The surface covered by this nanobody combines a largely hydrophobic patch of helices with neighbouring loops rich in charged and aromatic side chains. It belongs to a putative phage metallopeptidase domain-containing protein from Thermofilum.

Target sequence: MAKLRYERDPETEKLVRKIVVCLRLDWIDPSRVYVVKSRKSASNAIARIYGLPKVFQVSLGLEPCYVIELISEKFDRLPEEEKIKVLLHELMHIPKTFSGGLRPHGRYTSKRTIDKLYAMLRDAKKSGSC

Starting nanobody: QVQLQESGGGLVQPGGSLRLSCAASGFDFEDYYMNWVRQAPGEGREWVSSIYQSDRSTYYADSVKGRFTIARDNVKNTLYLLMDSLKSDDTAVYYCARSDFSPLWSLSFIESWGQGTQVTVSS

Folding the sequences together gives this model.
């Protein structure tokens, strides 16, 4: 069985940074959110988010950061709208402290919230303000 | 329960200045975007300005950039709007509003409103 493999996805990182700035998600440092694609994941998820645990931050002298994993087999085939909504969903797990922890599923990750955020992003692109 | 109370409105001449205040209670003030929204007679509500937390991320509508300054005091739980170079087009009821996200040019995420304070700019 082939081993789980990760590769950086700089193009999606650029998209994530644009989303964060465009929607003014001010608690998110866009320079500290990374994206990787994975293959051979056992997960049923389309994407996952990781925060750098505080013990690693202290031990390695690192600032807080986050990684969004896109499960290539499931993510790559999505329409653009659904890809953006997946990214929005993962970003909403980032708490206001931006400390390497994760917010659980709830109001911020609900379909209603994600749909509203997507609509705002689409409208910003249409008007040229993003 | 969320309470927002605006004050500081009044009558001024064109070119004049006012400072609006909004006293906030019933929630963790610094955890939210705070917003000023205005409504001119016979018109819909127009987003004016927003500020986030202690990062001092501030945003302004094009119509007020360079003339208005938003600020917050997280110790006193008070939001401010300093309005300079006032024009007749600035005549409106000004509302303090709380939101989970920046409303941008839309009011979609505003769930709590003050009662408003009247600003009238006339010669």
């Amino acid at each position: 069985m082939a081993k789980l493999r990760y590769e950086r996805d700089p193009e999606t990182e650029k998209l994530v940074r644009k989303i964060v700035v465009c929607l003014r998600l001010d608690w998110i440092d866009p320079s500290r959110v990374y994206v990787v694609k994975s293959r051979k994941s056992a997960s049923n998820a389309i994407a996952r988010i990781y925060g750098l645990p505080k013990v690693f931050q202290v031990s390695l002298g690192l600032e807080p950061c986050y990684v969004i994993e896109l499960i290539s087999e499931k993510f790559d085939r999505l329409p653009e709208e659904e890809k953006i909504k997946v990214l929005l969903h993962e970003l909403m797990h980032i708490p206001k402290t931006f400390s390497g922890g994760l917010r659980p599923h709830g109001r911020y990750t609900s379909k209603r919230t994600i749909d509203k955020l997507y609509a705002m992003l689409r409208d910003a692109k249409k008007s040229g303000s993003c | 329960q969320v309470q927002l109370q605006e004050s500081g409105g009044g009558l001024v001449q064109p070119g004049g200045s006012l400072r609006l205040s909004c006293a906030a209670s019933g929630f963790d003030f610094e955890d939210y975007y705070m917003n000023w929204v205005r409504q001119a007679p016979g018109e819909g509500r127009e987003w004016v300005s927003s500020i986030y937390q202690s990062d001092r991320s501030t945003y302004y509508a094009d119509s007020v950039k360079g003339r208005f300054t938003i600020a917050r005091d997280n110790v006193k739980n008070t939001l401010y709007l300093l309005m300079d170079s006032l024009k007749s087009d600035d005549t409106a009821v000004y509302y303090c509003a709380r939101s989970d996200f920046s409303p941008l040019w839309s009011l979609s995420f505003i769930e709590s409103w003050g009662q408003g304070t009247q600003v009238t700019v006339s010669s």

All structures and binding effects here are computed, and none has been tested experimentally. Residues are numbered sequentially along each chain, without an antibody scheme. Each variant is built on the incumbent, the best design so far, and compared with it.

Which direction does binding move with Y33→R in CDR1 and L104→S in CDR3?

Prediction: sharply downward. Y33 hydrogen-bonds to target D26 and the backbone of R24 and D26, while L104 rests against target L23, R24 and M120. The variant cannot be placed reliably, and either replacement could be responsible.

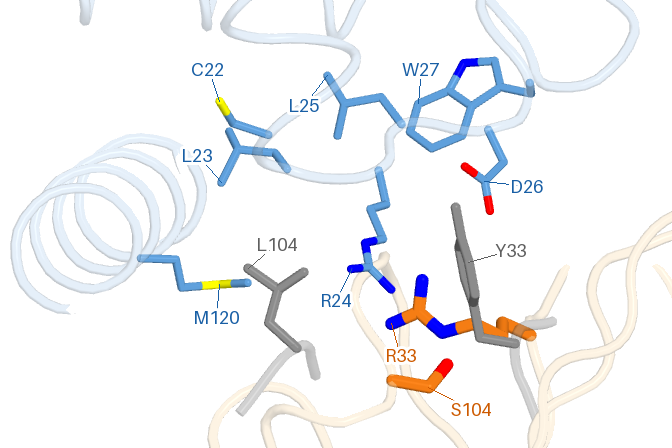
Y33→R and L104→S near target R24, D26 and M120, with old side chains gray, new ones orange and target residues blue. These views use one predicted model apiece and draw its polar contacts as dashes; the text counts only contacts that most of the models share.

How would you characterise the effect of F101→Y in CDR3?

Prediction: strongly unfavourable. F101 nestles among target W27, M92, Y108, T113 and L117. Tyrosine adds only a hydroxyl, yet no convincing complex emerges, suggesting that this mostly hydrophobic pocket cannot accommodate the polar tip.

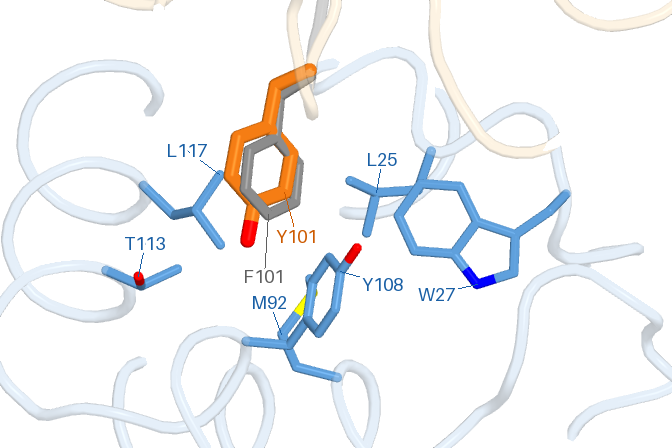
F101→Y among target W27, M92, Y108 and L117.

Could you say whether S57→K in CDR2 with D100→V in CDR3 is favourable?

Prediction: no, highly unfavourable. S57 touches target D26, and D100 forms a salt bridge with target R107. Valine cannot keep that bridge, though the variant's uncertain placement leaves the cause open.

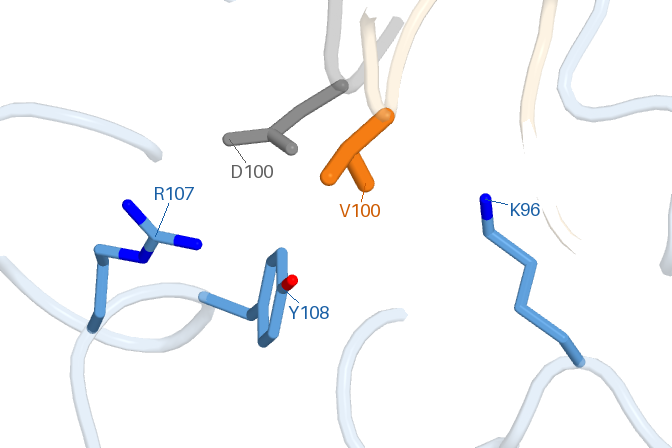
D100→V beside target K96, R107 and Y108.

Which way does binding go with S102→G and S108→R, both in CDR3?

Prediction: steeply downward. S102 lies against target R24, and S108 grazes target K116. Glycine might loosen the loop and arginine might repel the lysine, but there is no dependable structure to check.

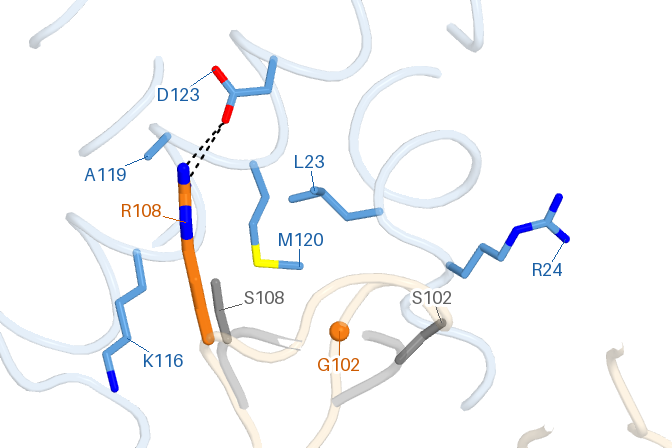
S102→G and S108→R near target R24, K116 and M120.

What is the effect of Y52→S in CDR2 together with S108→I?

Prediction: binding suffers badly. Y52 leans on target D26 and W27, and the variant finds no clear binding position. Losing the ring may matter, as may crowding near target K116.

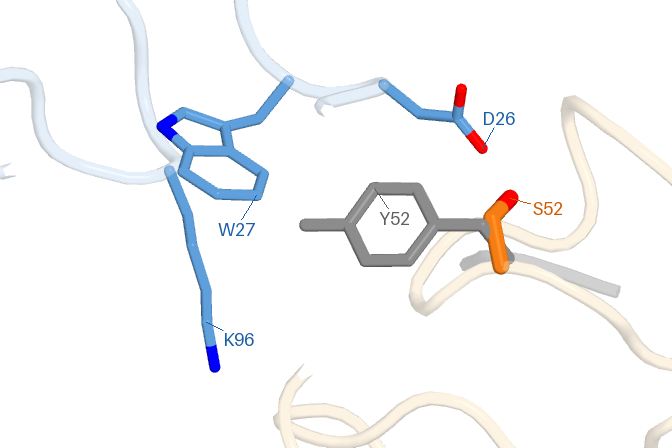
Y52→S beside target D26, W27 and K96.

Is L104→R a favourable change?

Prediction: no, unfavourable. Where leucine meets target L23, R24 and M120, arginine brings a positive charge close to that same R24. Repulsion is the likely cost.

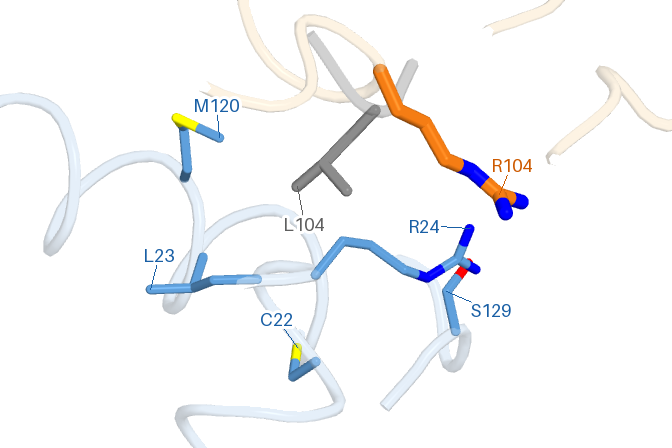
L104→R near target L23, R24 and M120.

Where does S57→F take binding?

Prediction: upward. Both serine and phenylalanine contact target D26, so the ring gains no new partner, though it may cover that loop more fully. This variant becomes the incumbent.

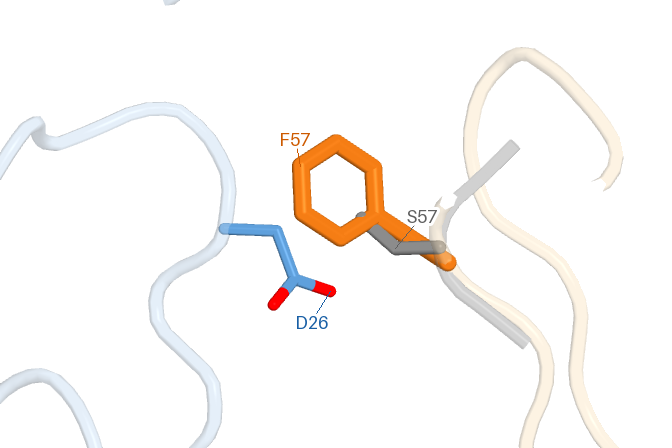
S57→F beside target D26.

How does binding respond to D100→N with L104→W?

Prediction: it suffers. In the incumbent, D100 hydrogen-bonds to target Y108 and, through its own backbone, to target K96. Asparagine keeps these bonds but gives up the salt bridge to target R107, a plausible cost. W104 retains leucine's contact with target R24 and reaches S129, but its own effect cannot be separated.

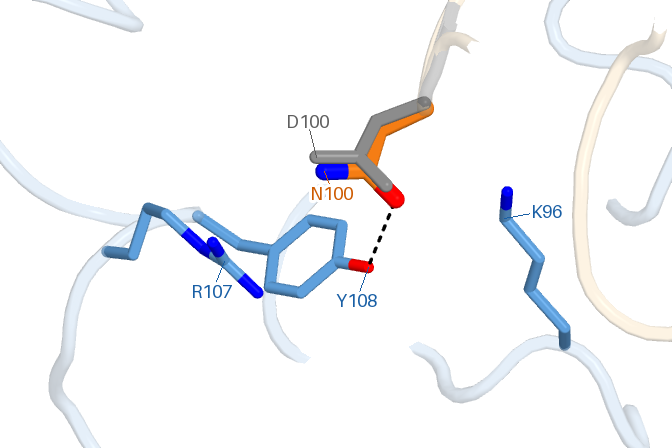
D100→N beside target K96, R107 and Y108.

Would Y59→H in CDR2 with D100→T be favourable?

Prediction: no, very unfavourable. Histidine preserves tyrosine's hydrogen bond to target D26 but no longer packs against it. Threonine trades the salt bridge with target R107 for a hydrogen bond. Binder E111 now pairs with R107, apparently without making up the difference.

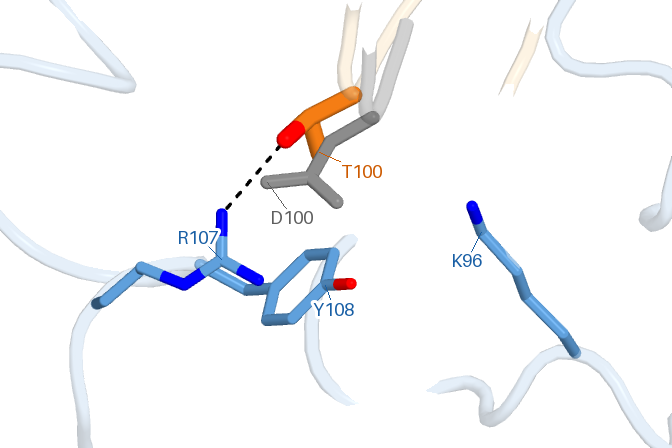
D100→T beside target K96, R107 and Y108.

In which direction do Y59→N and S108→A move binding?

Prediction: far downward. Alanine keeps serine's backbone hydrogen bond to target K116. Asparagine, however, loses tyrosine's hold on target D26 and only brushes R24, making position 59 the likelier cause.

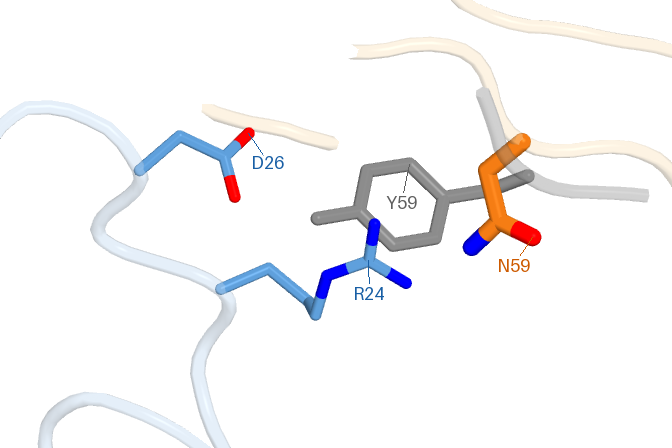
Y59→N near target R24 and D26.

How would you describe the effect of Y52→F and Q53→R in CDR2?

Prediction: favourable, with binding improved. F52 keeps tyrosine's contacts with target D26 and K96 and also meets W27. Glutamine has no consistent partner, whereas R53 hydrogen-bonds to the backbone of target K96. Either could help, and both join the incumbent.

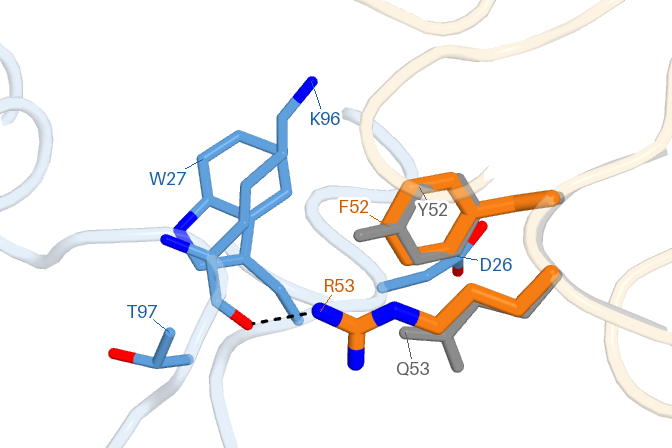
Y52→F and Q53→R near target D26, W27, K96 and T97.

Do D100→W and S102→N favour binding?

Prediction: yes, they do. Tryptophan gives up aspartate's salt bridge to target R107 and hydrogen bond to Y108, but lies against target K96, R103 and Y108. Binder E111 takes over the lost polar interactions, which may make the broader packing affordable. N102 touches target R24 much as serine does. Both replacements are carried forward.

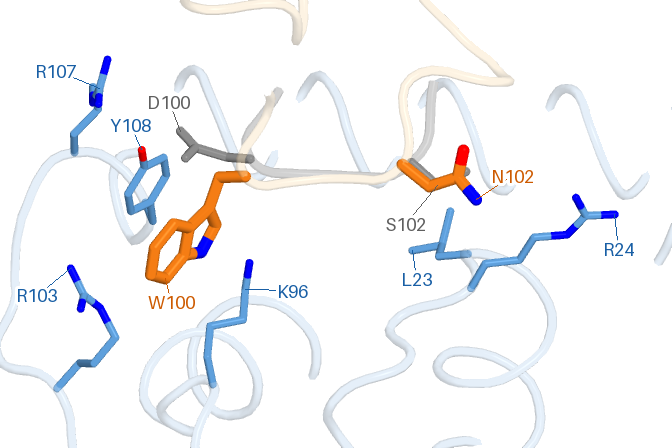
D100→W and S102→N among target R24, K96, R103, R107 and Y108.

Which way do F57→R and F101→V shift binding?

Prediction: sharply downward. R57 stays against target D26 and adds a hydrogen bond to its backbone. Valine still touches target W27 and L117 but loses M92, Y108 and T113, so an underfilled pocket is the probable explanation.

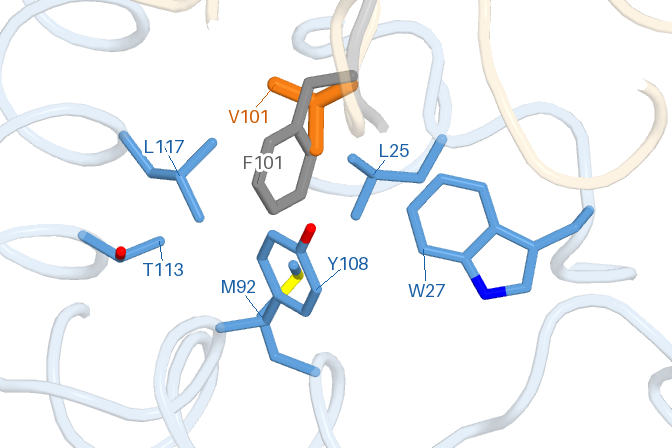
F101→V among target W27, M92, Y108, T113 and L117.

What effect does Y33→R have when paired with W105→Y in CDR3?

Prediction: a strongly unfavourable one. R33 gains a salt bridge with target D26 but loses tyrosine's packing there and its bond to that residue's backbone. Y105 keeps tryptophan's contacts with target M120 and A124, adding hydrogen bonds to S127 and S129. Elsewhere, binder D31, F52 and W100 lose interactions with target K96, although D31 gains a salt bridge to it. The new polar contacts seem not to repay the disruption.

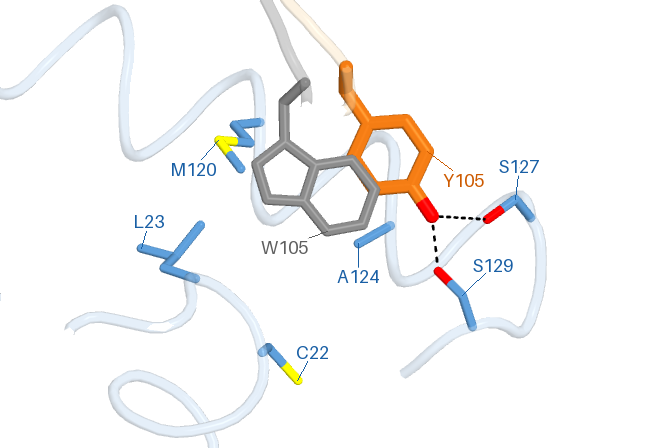
W105→Y near target M120, A124, S127 and S129.

Could you say whether W100→E with W105→L is favourable?

Prediction: no, markedly unfavourable. Glutamate exchanges tryptophan's packing on target K96 and R103 for salt bridges. L105 keeps target M120 but swaps A124 for L23, and binder F101 and E111 lose contacts with target Y108. Salt bridges, which compete with water, may be poor compensation for the lost aromatic surface.

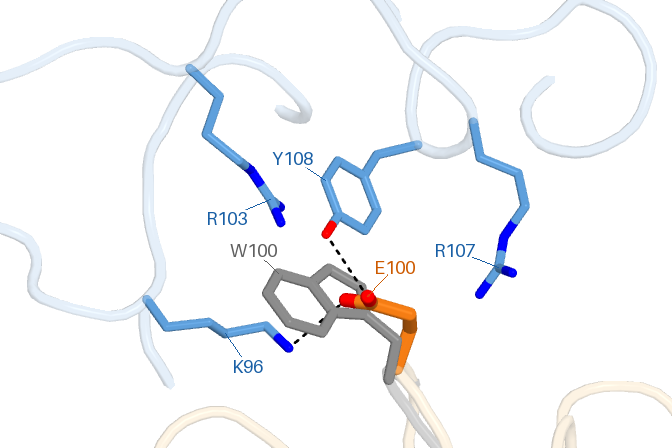
W100→E beside target K96, R103, R107 and Y108.

Where does binding go with D31→P in CDR1 and L104→W?

Prediction: upward. Proline preserves aspartate's packing and backbone hydrogen bond with target K96, and may stiffen the loop. The incumbent's L104 touches only target R24, while W104 also covers L23 and M120. Binder Y33 gains target W27 and binder W105 gains D123 and S127, though W100 loses target R103. L104→W also appeared in the weaker variant with D100→N, so its individual contribution remains unknown. Both replacements are kept.

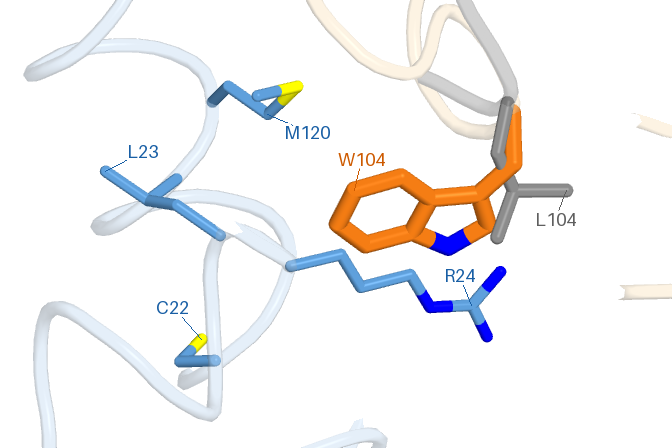
L104→W near target C22, L23, R24 and M120.

The best design overall carries D31→P, Y52→F, Q53→R, S57→F, D100→W, S102→N and L104→W. It is predicted to bind far better than the starting nanobody, with a confidently modelled interface.

Final sequence: QVQLQESGGGLVQPGGSLRLSCAASGFDFEPYYMNWVRQAPGEGREWVSSIFRSDRFTYYADSVKGRFTIARDNVKNTLYLLMDSLKSDDTAVYYCARSWFNPWWSLSFIESWGQGTQVTVSS

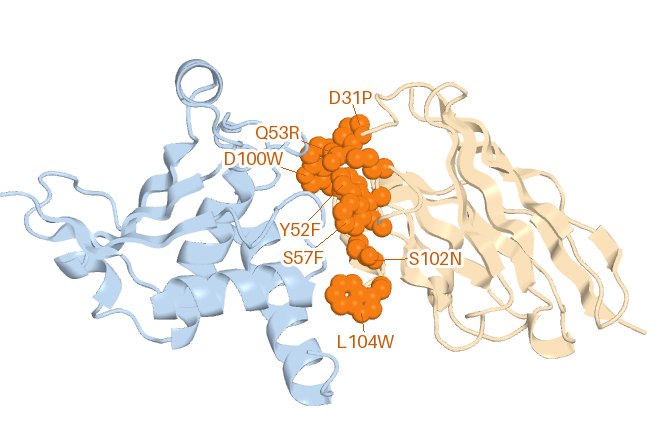
The final complex, with the target pale blue, the binder pale orange and side chains that differ from the start as orange spheres.

The predictions favour a broadly aromatic binding face. At binder position 101 they prefer phenylalanine, filling the pocket between target W27, M92, Y108, T113 and L117. Along the target loop from R24 to W27, they favour hydrogen-bonding tyrosines at 33 and 59, with phenylalanines at 52 and 57. Binder W104, W105 and F109 cover the helical patch around target M120. Near target K96 and Y108, the preferred combination includes P31, R53 and W100, with E111 supplying the negative charge for target R107. Among the gains, only S57→F was isolated, so the others are best read as pairs.

The clearest things to avoid are a hydroxyl on the ring at 101 and a positive charge at 104. Paired replacements also caution against shrinking the aromatic side chains or trading them for charged ones, even where the model shows a new salt bridge.